# Designing a nanobody against a barstar domain protein

The target is a barstar (barnase inhibitor) domain-containing protein from Actinomycetes.

Target sequence: MIRFFDRQFAEEYETYLAVEMRGDGLHARFDDLTLSVWDDETLADFLDGLVADFRGWTGQRTWRINHLTLNAAFQSGGHVSLGWTLQRWLTRADSWQATLTTWIEAGEELAALASDVRAFVTHS

Starting nanobody, numbered sequentially rather than by an antibody scheme: QVQLVETGGGLVQPGGSLRLSCTASGFEDPDSAMHWVRQAPGKGLEWLSSINRDGSRTSYADSVKGRFTISRDNAKNTLYLQMNSLQPDDTAVYFCARFELIIGSGPIGYWGQGTQVTVSS

Predicted complex (target, then binder):
């Protein structure tokens, strides 16, 4: 399970949130994640790009900001493998990272996820 | 089970003040961001204010900025809305809420039952 919570919109086009990962034997959390419209590519735009390519792609597509990376690979049977990585320190060798993979159907489920993420992280 | 309960609503004259409370229970993570939202008769939901988990960041809708103050007491698991200079247009049911997104499952909203505020002479 991957959960976004503790969301607050900032006056400066930033969204603050926490991310939690829970799996069998895995529990990781980062409380002060910042998403900005000034990032090179927003998470919402990245996911919308995956939705547009619903017929598939080769290799991995990667979205990355401080502390959170998303890798997306198209799989046989019309599914997308989403690898979510939390990382405490970006450049330190003595950091931790945790990765959890989610499987999602490339059509309606991926489109719903993209829509949900945009609504959750975008000031309206 | 998880629960949000609003209290403190009532009838007040124009220009008056009320303080709303919202008590949270049953949450594994009780110190999450909280929101106040209202619904006037025959209208949709209007977001009013938010506060982060430790109270260090607050925000307000333009319609209530300067008149309403959000605060929290995490030792009591309680959220507050201080409402001053109330006008008839502030008549609504007031809800506290918190929100999360589960990847692959969708958004989850936790709402209280609401408390009625009526501003009338």
């Amino acid at each position: 399970m991957i959960r976004f919570f503790d969301r607050q919109f900032a006056e400066e086009y930033e969204t603050y949130l926490a991310v939690e990962m829970r799996g069998d034997g895995l529990h990781a959390r980062f409380d002060d994640l910042t998403l900005s419209v000034w990032d090179d590519e927003t998470l919402a735009d990245f996911l919308d790009g995956l939705v547009a390519d619903f017929r598939g792609w080769t290799g991995q597509r990667t979205w990355r900001i401080n502390h959170l990376t998303l890798n997306a690979a198209f799989q046989s049977g019309g599914h997308v493998s989403l690898g979510w990585t939390l990382q405490r320190w970006l450049t330190r060798a003595d950091s931790w990272q945790a990765t959890l993979t989610t499987w999602i159907e490339a059509g309606e489920e991926l489109a719903a996820l993209a829509s949900d993420v945009r609504a959750f992280v975008t000031h309206s | 089970q998880v629960q949000l309960v609003e209290t403190g609503g009532g009838l007040v004259q124009p220009g008056g003040s009320l303080r709303l409370s919202c008590t949270a229970s049953g949450f594994e993570d009780p110190d999450s961001a909280m929101h106040w939202v209202r619904q006037a008769p025959g209208k949709g939901l209007e977001w009013l204010s938010s506060i982060n988990r430790d109270g260090s960041r607050t925000s307000y809708a333009d319609s209530v900025k300067g008149r309403f103050t959000i605060s929290r007491d995490n030792a009591k698991n309680t959220l507050y809305l201080q409402m001053n200079s109330l006008q008839p247009d502030d008549t609504a049911v007031y809800f506290c809420a918190r929100f999360e997104l589960i990847i692959g499952s969708g958004p989850i909203g936790y709402w209280g039952q609401g408390t009625q505020v009526t501003v009338s002479s």

All structures and binding outcomes here are computed predictions, not measurements.

## 1. Thr58Val, Ser59Asn and Leu101Phe

In the binder's CDR2 loop, Thr58 and Ser59 graze target Gln8. In CDR3, Leu101 pairs backbones with target Phe4 and rests against Phe4, Asp116, Val117 and Phe120. If built, would this mutant beat the starting design at binding?

Probably not; they are predicted to be even, and the start remains the current lead. Val58 loses contact, Asn59 hydrogen-bonds to target Phe9's backbone, and Phe101 takes over target Leu113 from binder Ile103, perhaps merely redistributing the packing.

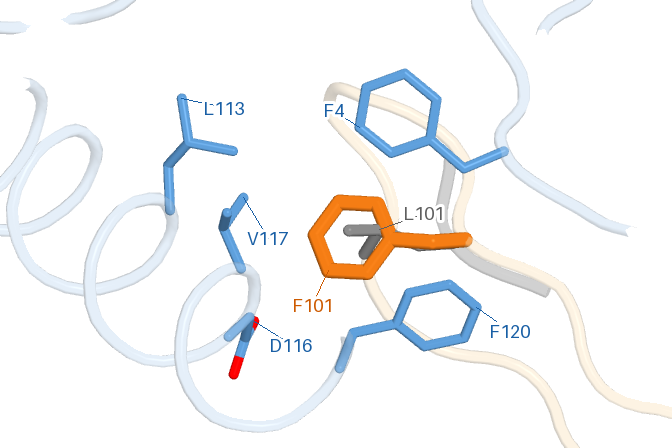
Leu101Phe beside target Phe4, Leu113 and Phe120, with the old side chain gray, the new one orange and target residues blue. In every panel, a dashed line is a polar contact in that particular model; a bond that most other predictions lack is treated as absent in the text.

## 2. Asp29Asn

CDR1's Asp29 forms a salt bridge with target Arg29. If it became asparagine, would binding suffer?

No, predicted binding holds steady, and the lead stays. Asn29 only brushes target Arg3, Arg22 and Arg29, suggesting that the bridge contributes little.

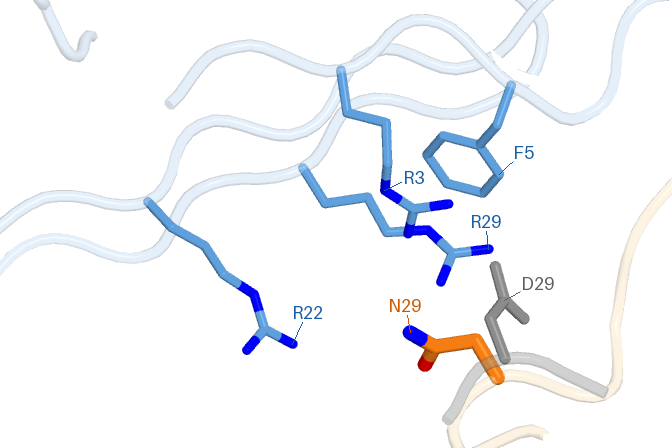
Asp29Asn with target Arg3, Arg22 and Arg29.

## 3. Ala33Val, Asn52Arg and Arg57Leu

CDR1's Ala33 lies against target Asp6. In CDR2, Asn52 skims target Asp6 and Gln8, while Arg57 leans on target Gln8 and Tyr16. Do these changes strengthen binding?

No, modelled binding stays about the same, and none is kept. Val33 and Leu57 preserve the old contacts. Arg52 gains a salt bridge to target Asp32, possibly offset by lost packing between binder Glu100 and target Arg3.

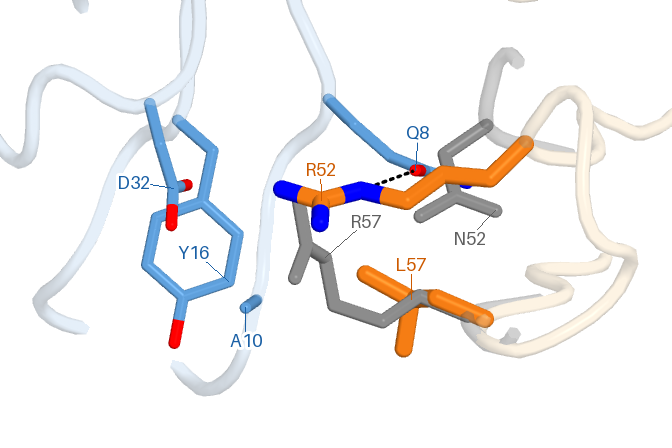
Arg57Leu and Asn52Arg with target Gln8, Tyr16 and Asp32.

## 4. Ser32Gly

CDR1's Ser32 hydrogen-bonds to the backbone of target Asp6. Would a glycine mutant outbind the current lead?

Most likely, yes: it is predicted to bind better and becomes the lead. Gly32 hardly meets Asp6, but binder Phe99 now contacts target Arg7, and binder Arg98 no longer crowds the like charge of target Arg3. Glycine's flexibility may let the loops settle better, although binder Asp29 now approaches the similarly negative target Asp6.

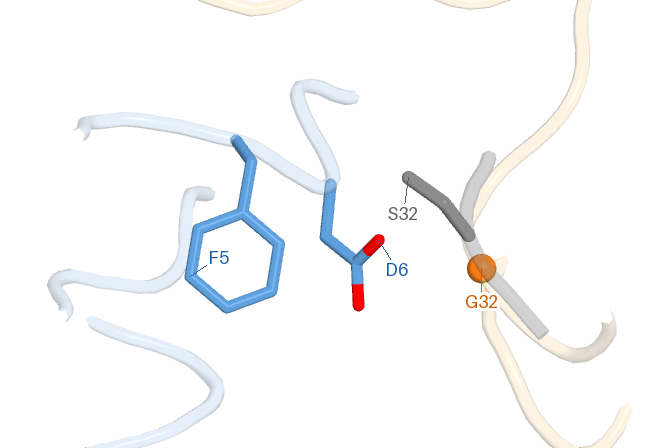
Ser32Gly with target Phe5 and Asp6.

## 5. Asp31Asn, His35Asp and Ile103Leu

In CDR1, Asp31 has no lasting contact, and His35 hydrogen-bonds to target Arg7's backbone. CDR3's Ile103 pairs backbones with target Ile2 and nestles among Ile2, Phe4, Trp84 and Leu113. Would binding suffer from these changes?

No, predicted binding actually improves, and all three carry forward. Asp35 forms a salt bridge with target Arg7, Leu103 keeps isoleucine's contacts, and Asn31 stays unengaged. The new charge pair may help, but no change is tested alone.

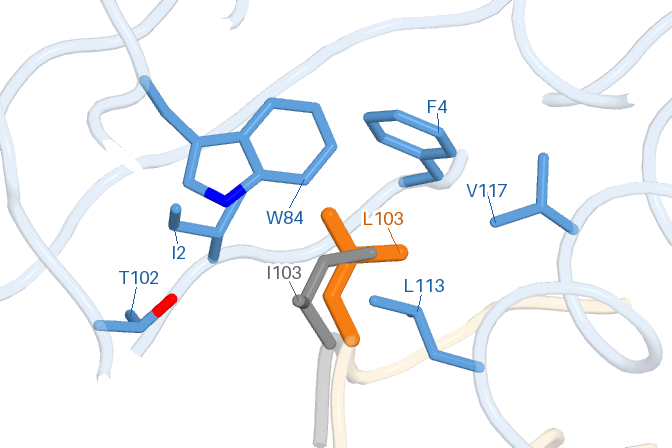
Ile103Leu with target Ile2, Phe4, Trp84 and Leu113.

## 6. Glu100Leu

CDR3's Glu100 makes a salt bridge with target Arg3 and lies against target Phe5. Does leucine here strengthen binding?

No, computed binding gets weaker, so Glu100 stays. Leu100 still touches Phe5 but cannot pair with Arg3's charge, and binder Ile102 loses target Met1 and Arg3. The acid probably helps anchor CDR3 along this target strand.

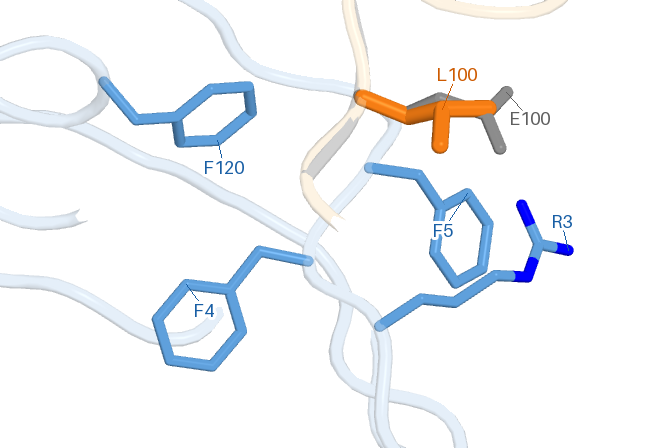
Glu100Leu with target Arg3 and Phe5.

## 7. Ala33Val, Ile51His and Leu103Ile

Binder Ala33 touches target Asp6 and holds it through a backbone hydrogen bond. CDR2's Ile51 grazes target Gln8, and binder Leu103 sits in the hydrophobic patch around target Trp84. If built, would this mutant beat the current lead?

Most likely, yes: predicted binding improves, making it the new lead. Val33 also reaches target Gln8, while His51 and Ile103 keep their predecessors' contacts. Binder Ser50 gains a hydrogen bond to target Gln8, though salt bridges to target Asp6 and Arg7 disappear. A closer fit around Gln8 may help, but Val33 cannot be singled out, and mutant 3 carries it without benefit.

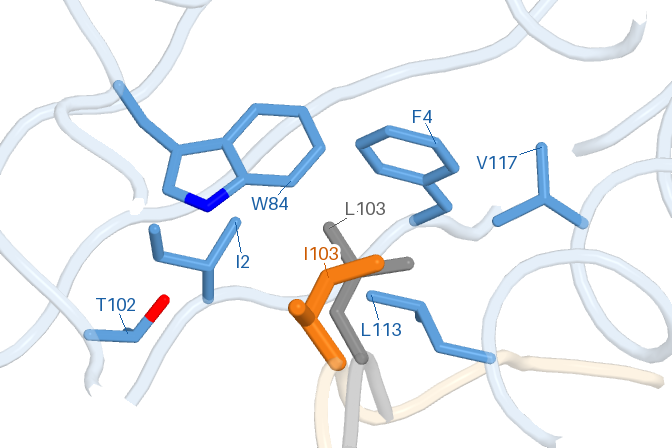
Leu103Ile with target Ile2, Phe4, Trp84 and Leu113.

## 8. Glu100Asp

Binder Glu100 now lies against both target Arg3 and Phe5, its salt bridge intact. If it were shortened to aspartate, would binding suffer?

Yes, binding is predicted to suffer, and the change is dropped. Asp100 keeps the bridge but loses Phe5, and restored bridges elsewhere to target Asp6 and Arg7 do not compensate. Reach appears to matter as well as charge.

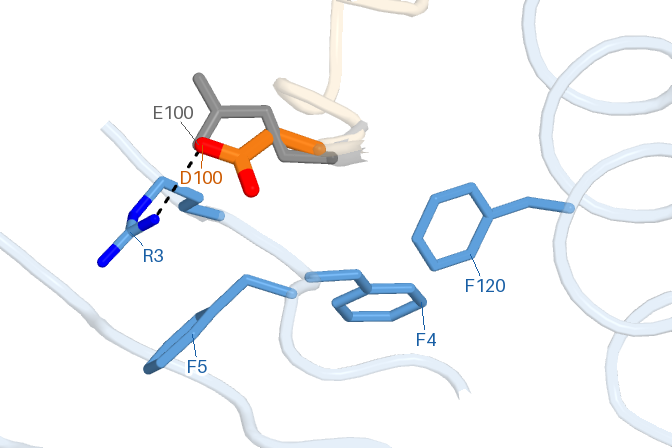
Glu100Asp with target Arg3 and Phe5.

## 9. Asp29Gln, His51Gln and Glu100Tyr

Binder Asp29 and Glu100 pair with target Arg29 and Arg3 respectively, while binder His51 skims target Gln8. Do these changes strengthen binding?

No, modelled binding weakens, and the lead stands. Gln29 trades its salt bridge for a hydrogen bond, and Gln51 remains peripheral. Tyr100 covers target Arg3 and Phe5 but offers no charge, a plausible cause given mutant 6, though not isolated here.

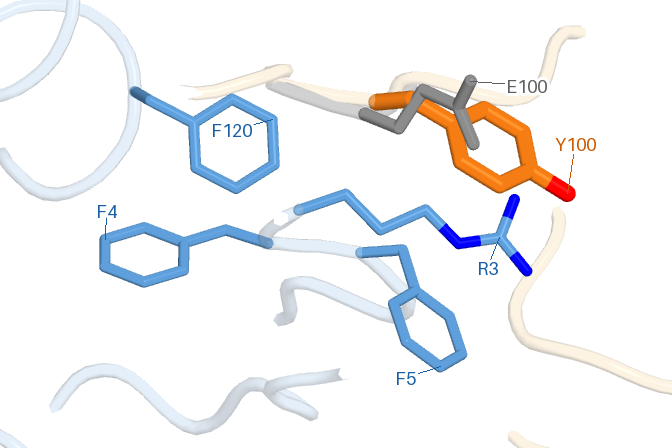
Glu100Tyr with target Arg3 and Phe5.

## 10. Val33Asp, Asn52Gln and Arg57Leu

Binder Val33 sits against target Asp6 and Gln8, and binder Asn52 brushes the latter. Binder Arg57 now hydrogen-bonds to target Gln8, leans on Tyr16 and forms a salt bridge with Asp32. Would this mutant outbind the current lead?

Probably not; it is predicted to fall far short and is discarded. Asp33 puts a negative charge beside target Asp6. Leu57 gives up the bridge to target Asp32, although Gln52 hydrogen-bonds there. Repulsion and the lost bridge may both contribute.

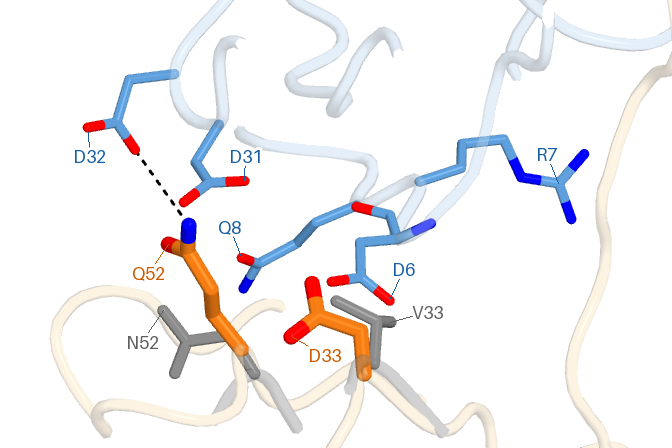
Val33Asp and Asn52Gln with target Asp6, Gln8 and Asp32.

## 11. Val33Tyr, Asn52Ile and Ile103Arg

Binder Val33 and Asn52 face the target loop around Gln8, while binder Ile103 fits among target Ile2, Phe4, Trp84 and Leu113. If these changes were made, would binding suffer?

Yes, predicted binding suffers severely, and the lead is unchanged. No reliable bound arrangement emerges, so contacts cannot explain the loss. Chemically, tyrosine might crowd the loop, and arginine would bring charge into a hydrophobic patch.

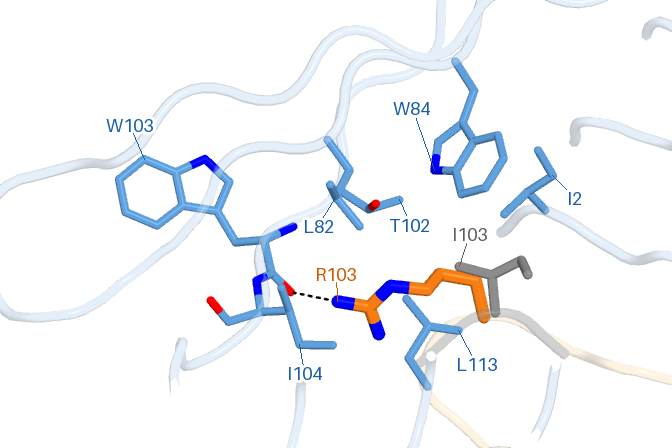
Ile103Arg with target Ile2, Trp84 and Leu113.

## 12. Pro107Ser

CDR3's Pro107 makes only glancing contact with target Asp116. Does serine here strengthen binding?

No, computed binding gets weaker, so proline stays. Ser107 just grazes target Asp116 and Phe120, which does not explain the decline. Proline's rigid ring may help hold CDR3 in shape.

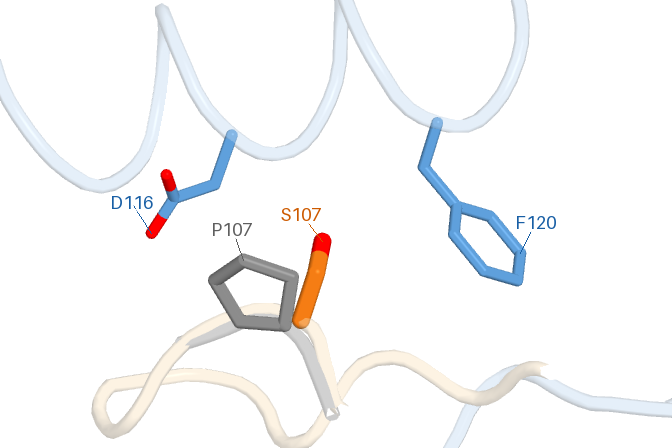
Pro107Ser with target Asp116 and Phe120.

## 13. Ser50Ala, Arg57Lys and Leu101Gly

CDR2's Ser50 and Arg57 hydrogen-bond to target Gln8. Binder Leu101 lies between target Phe4 and the helical residues Asp116, Val117 and Phe120. If built, would this mutant beat the current lead?

Probably not; its predicted binding is far weaker, and it is set aside. The binder cannot be placed with confidence, leaving its contacts unknown. Removing leucine's hydrophobic side chain is a plausible cause, but the CDR2 changes could also matter.

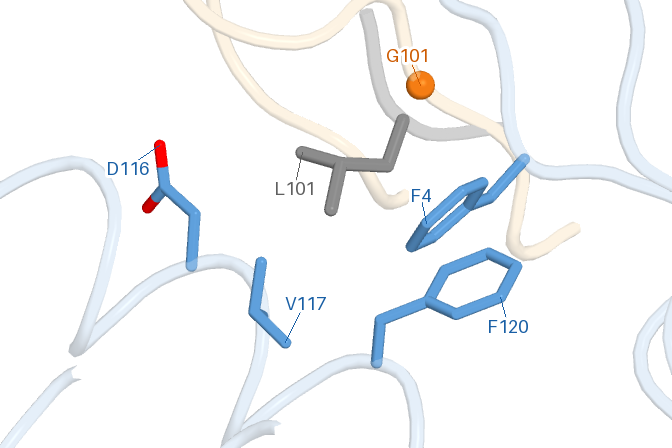
Leu101Gly with target Phe4, Asp116, Val117 and Phe120.

## 14. Arg98His

CDR3's Arg98 scarcely reaches target Asp6. If it became histidine, would binding suffer?

Yes, binding is expected to suffer, and arginine is retained. His98 is similarly marginal, and binder Arg53 even regains a salt bridge with target Asp6. The contacts leave this result unexplained.

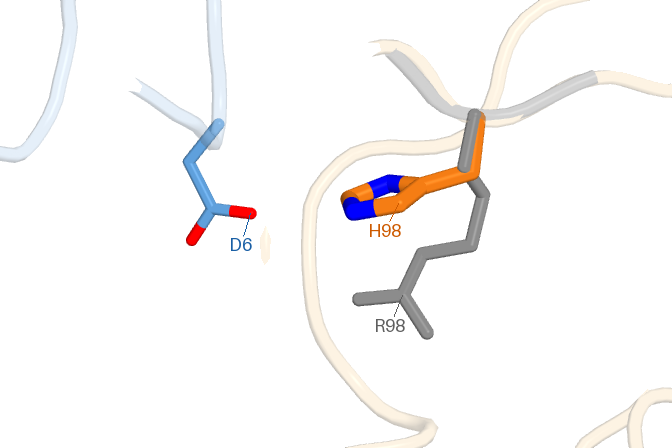
Arg98His with target Asp6.

## 15. Glu28Asp, Arg57Leu and Leu101Phe

CDR1's Glu28 and CDR2's Arg57 form salt bridges with target Arg22 and Asp32 respectively. Binder Leu101 occupies the patch around target Phe4 and Val117. Do these changes strengthen binding?

No, modelled binding weakens, and none is kept. Asp28 and Leu57 lose their bridges, and Phe101 again takes target Leu113 from binder Ile103. Leu57 and Phe101 each appear in earlier neutral mutants, but in a design where Arg57 lacks its bridge, so the lost charge pairs are plausible causes.

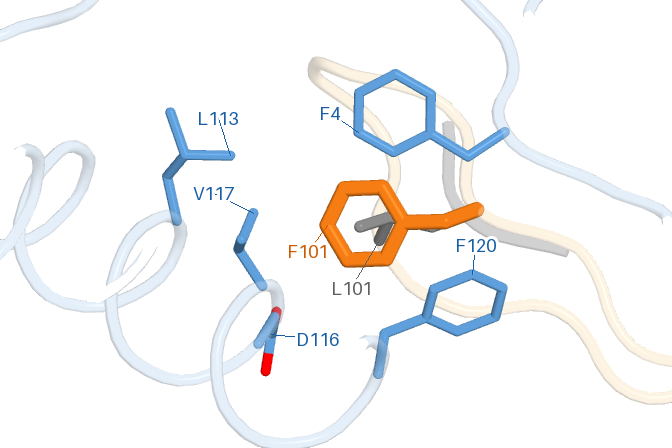
Leu101Phe with target Phe4, Leu113, Val117 and Phe120.

## 16. Val33Leu, Asn52Ile and Arg57Ser

Binder Val33 touches target Asp6 and Gln8, binder Asn52 skims that glutamine, and binder Arg57 spans target Gln8, Tyr16 and Asp32. Would this mutant outbind the current lead?

Probably not; it falls far short in the prediction, and the lead stands. Leu33 loses target Gln8, and Ile52 only brushes it. Ser57 still hydrogen-bonds there but misses target Tyr16 and Asp32. Poorer fit at binder position 33 and shorter reach at 57 may share responsibility.

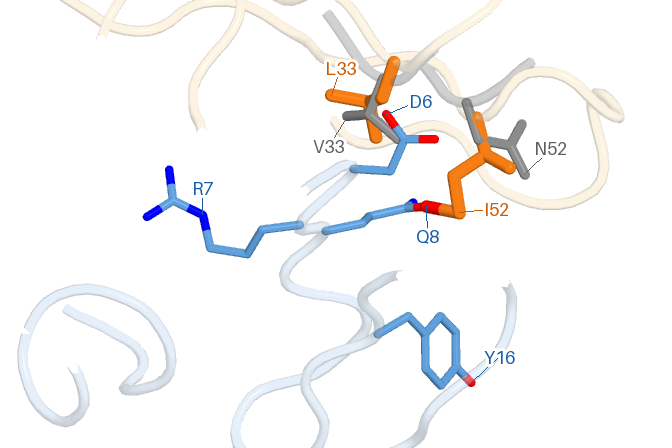
Val33Leu and Asn52Ile with target Asp6, Gln8 and Tyr16.

## 17. Ile102Val

CDR3's Ile102 rests against target Met1 and Arg3. If it were trimmed to valine, would binding suffer?

No, predicted binding holds steady, and the lead keeps isoleucine. Val102 retains only the Met1 contact, suggesting that packing against Arg3 from here is dispensable.

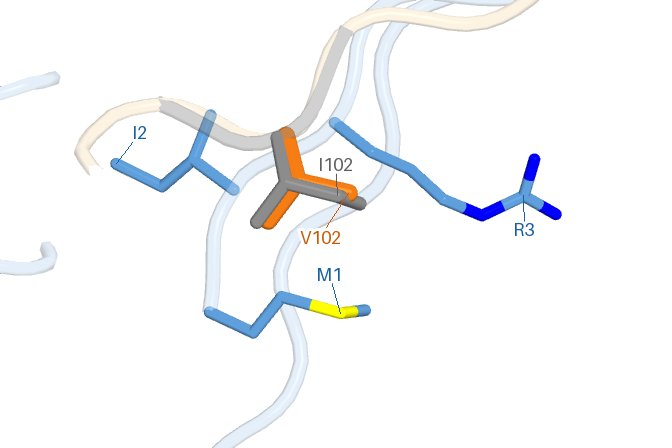
Ile102Val with target Met1 and Arg3.

## What the target wants from a binder

The best design overall is mutant 7, predicted to bind far better than the start, with a confidently modelled interface. It carries Asp31Asn, Ser32Gly, Ala33Val, His35Asp and Ile51His, with position 103 back to isoleucine.

Final sequence: QVQLVETGGGLVQPGGSLRLSCTASGFEDPNGVMDWVRQAPGKGLEWLSSHNRDGSRTSYADSVKGRFTISRDNAKNTLYLQMNSLQPDDTAVYFCARFELIIGSGPIGYWGQGTQVTVSS

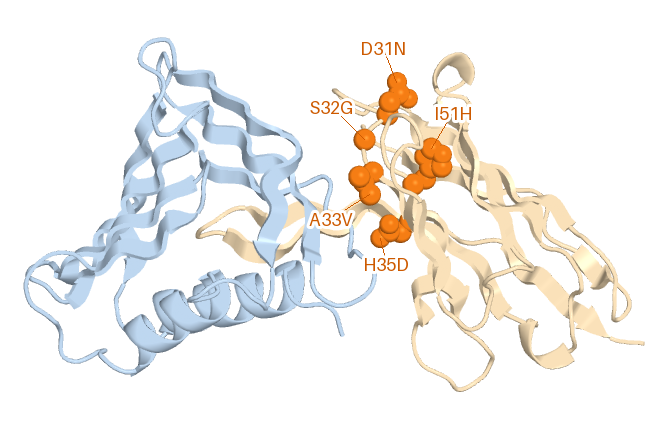
The whole final complex, with the target pale blue, the binder pale orange and side chains that differ from the start as orange spheres.

The predictions favor a CDR3 that pairs its backbone with target Ile2 and Phe4 and supplies hydrophobic side chains at binder positions 101 (leucine, with no evident gain from phenylalanine) and 103 (isoleucine or leucine). At binder position 100 they favor glutamate, which both pairs with target Arg3 and reaches target Phe5. Binder Arg98 and Pro107 are worth keeping despite their sparse contacts, while position 102 accepts valine.

Facing the target loop from Asp6 to Gln8, they favor binder glycine at 32, a small nonpolar residue at 33 and, less certainly, Ser50 and the long, positive Arg57. The charge on binder Asp29 looks optional.

They argue against shortening or neutralizing binder Glu100. Mutants with combined changes also caution against an acidic or bulky residue at binder position 33, glycine at 101 and arginine at 103.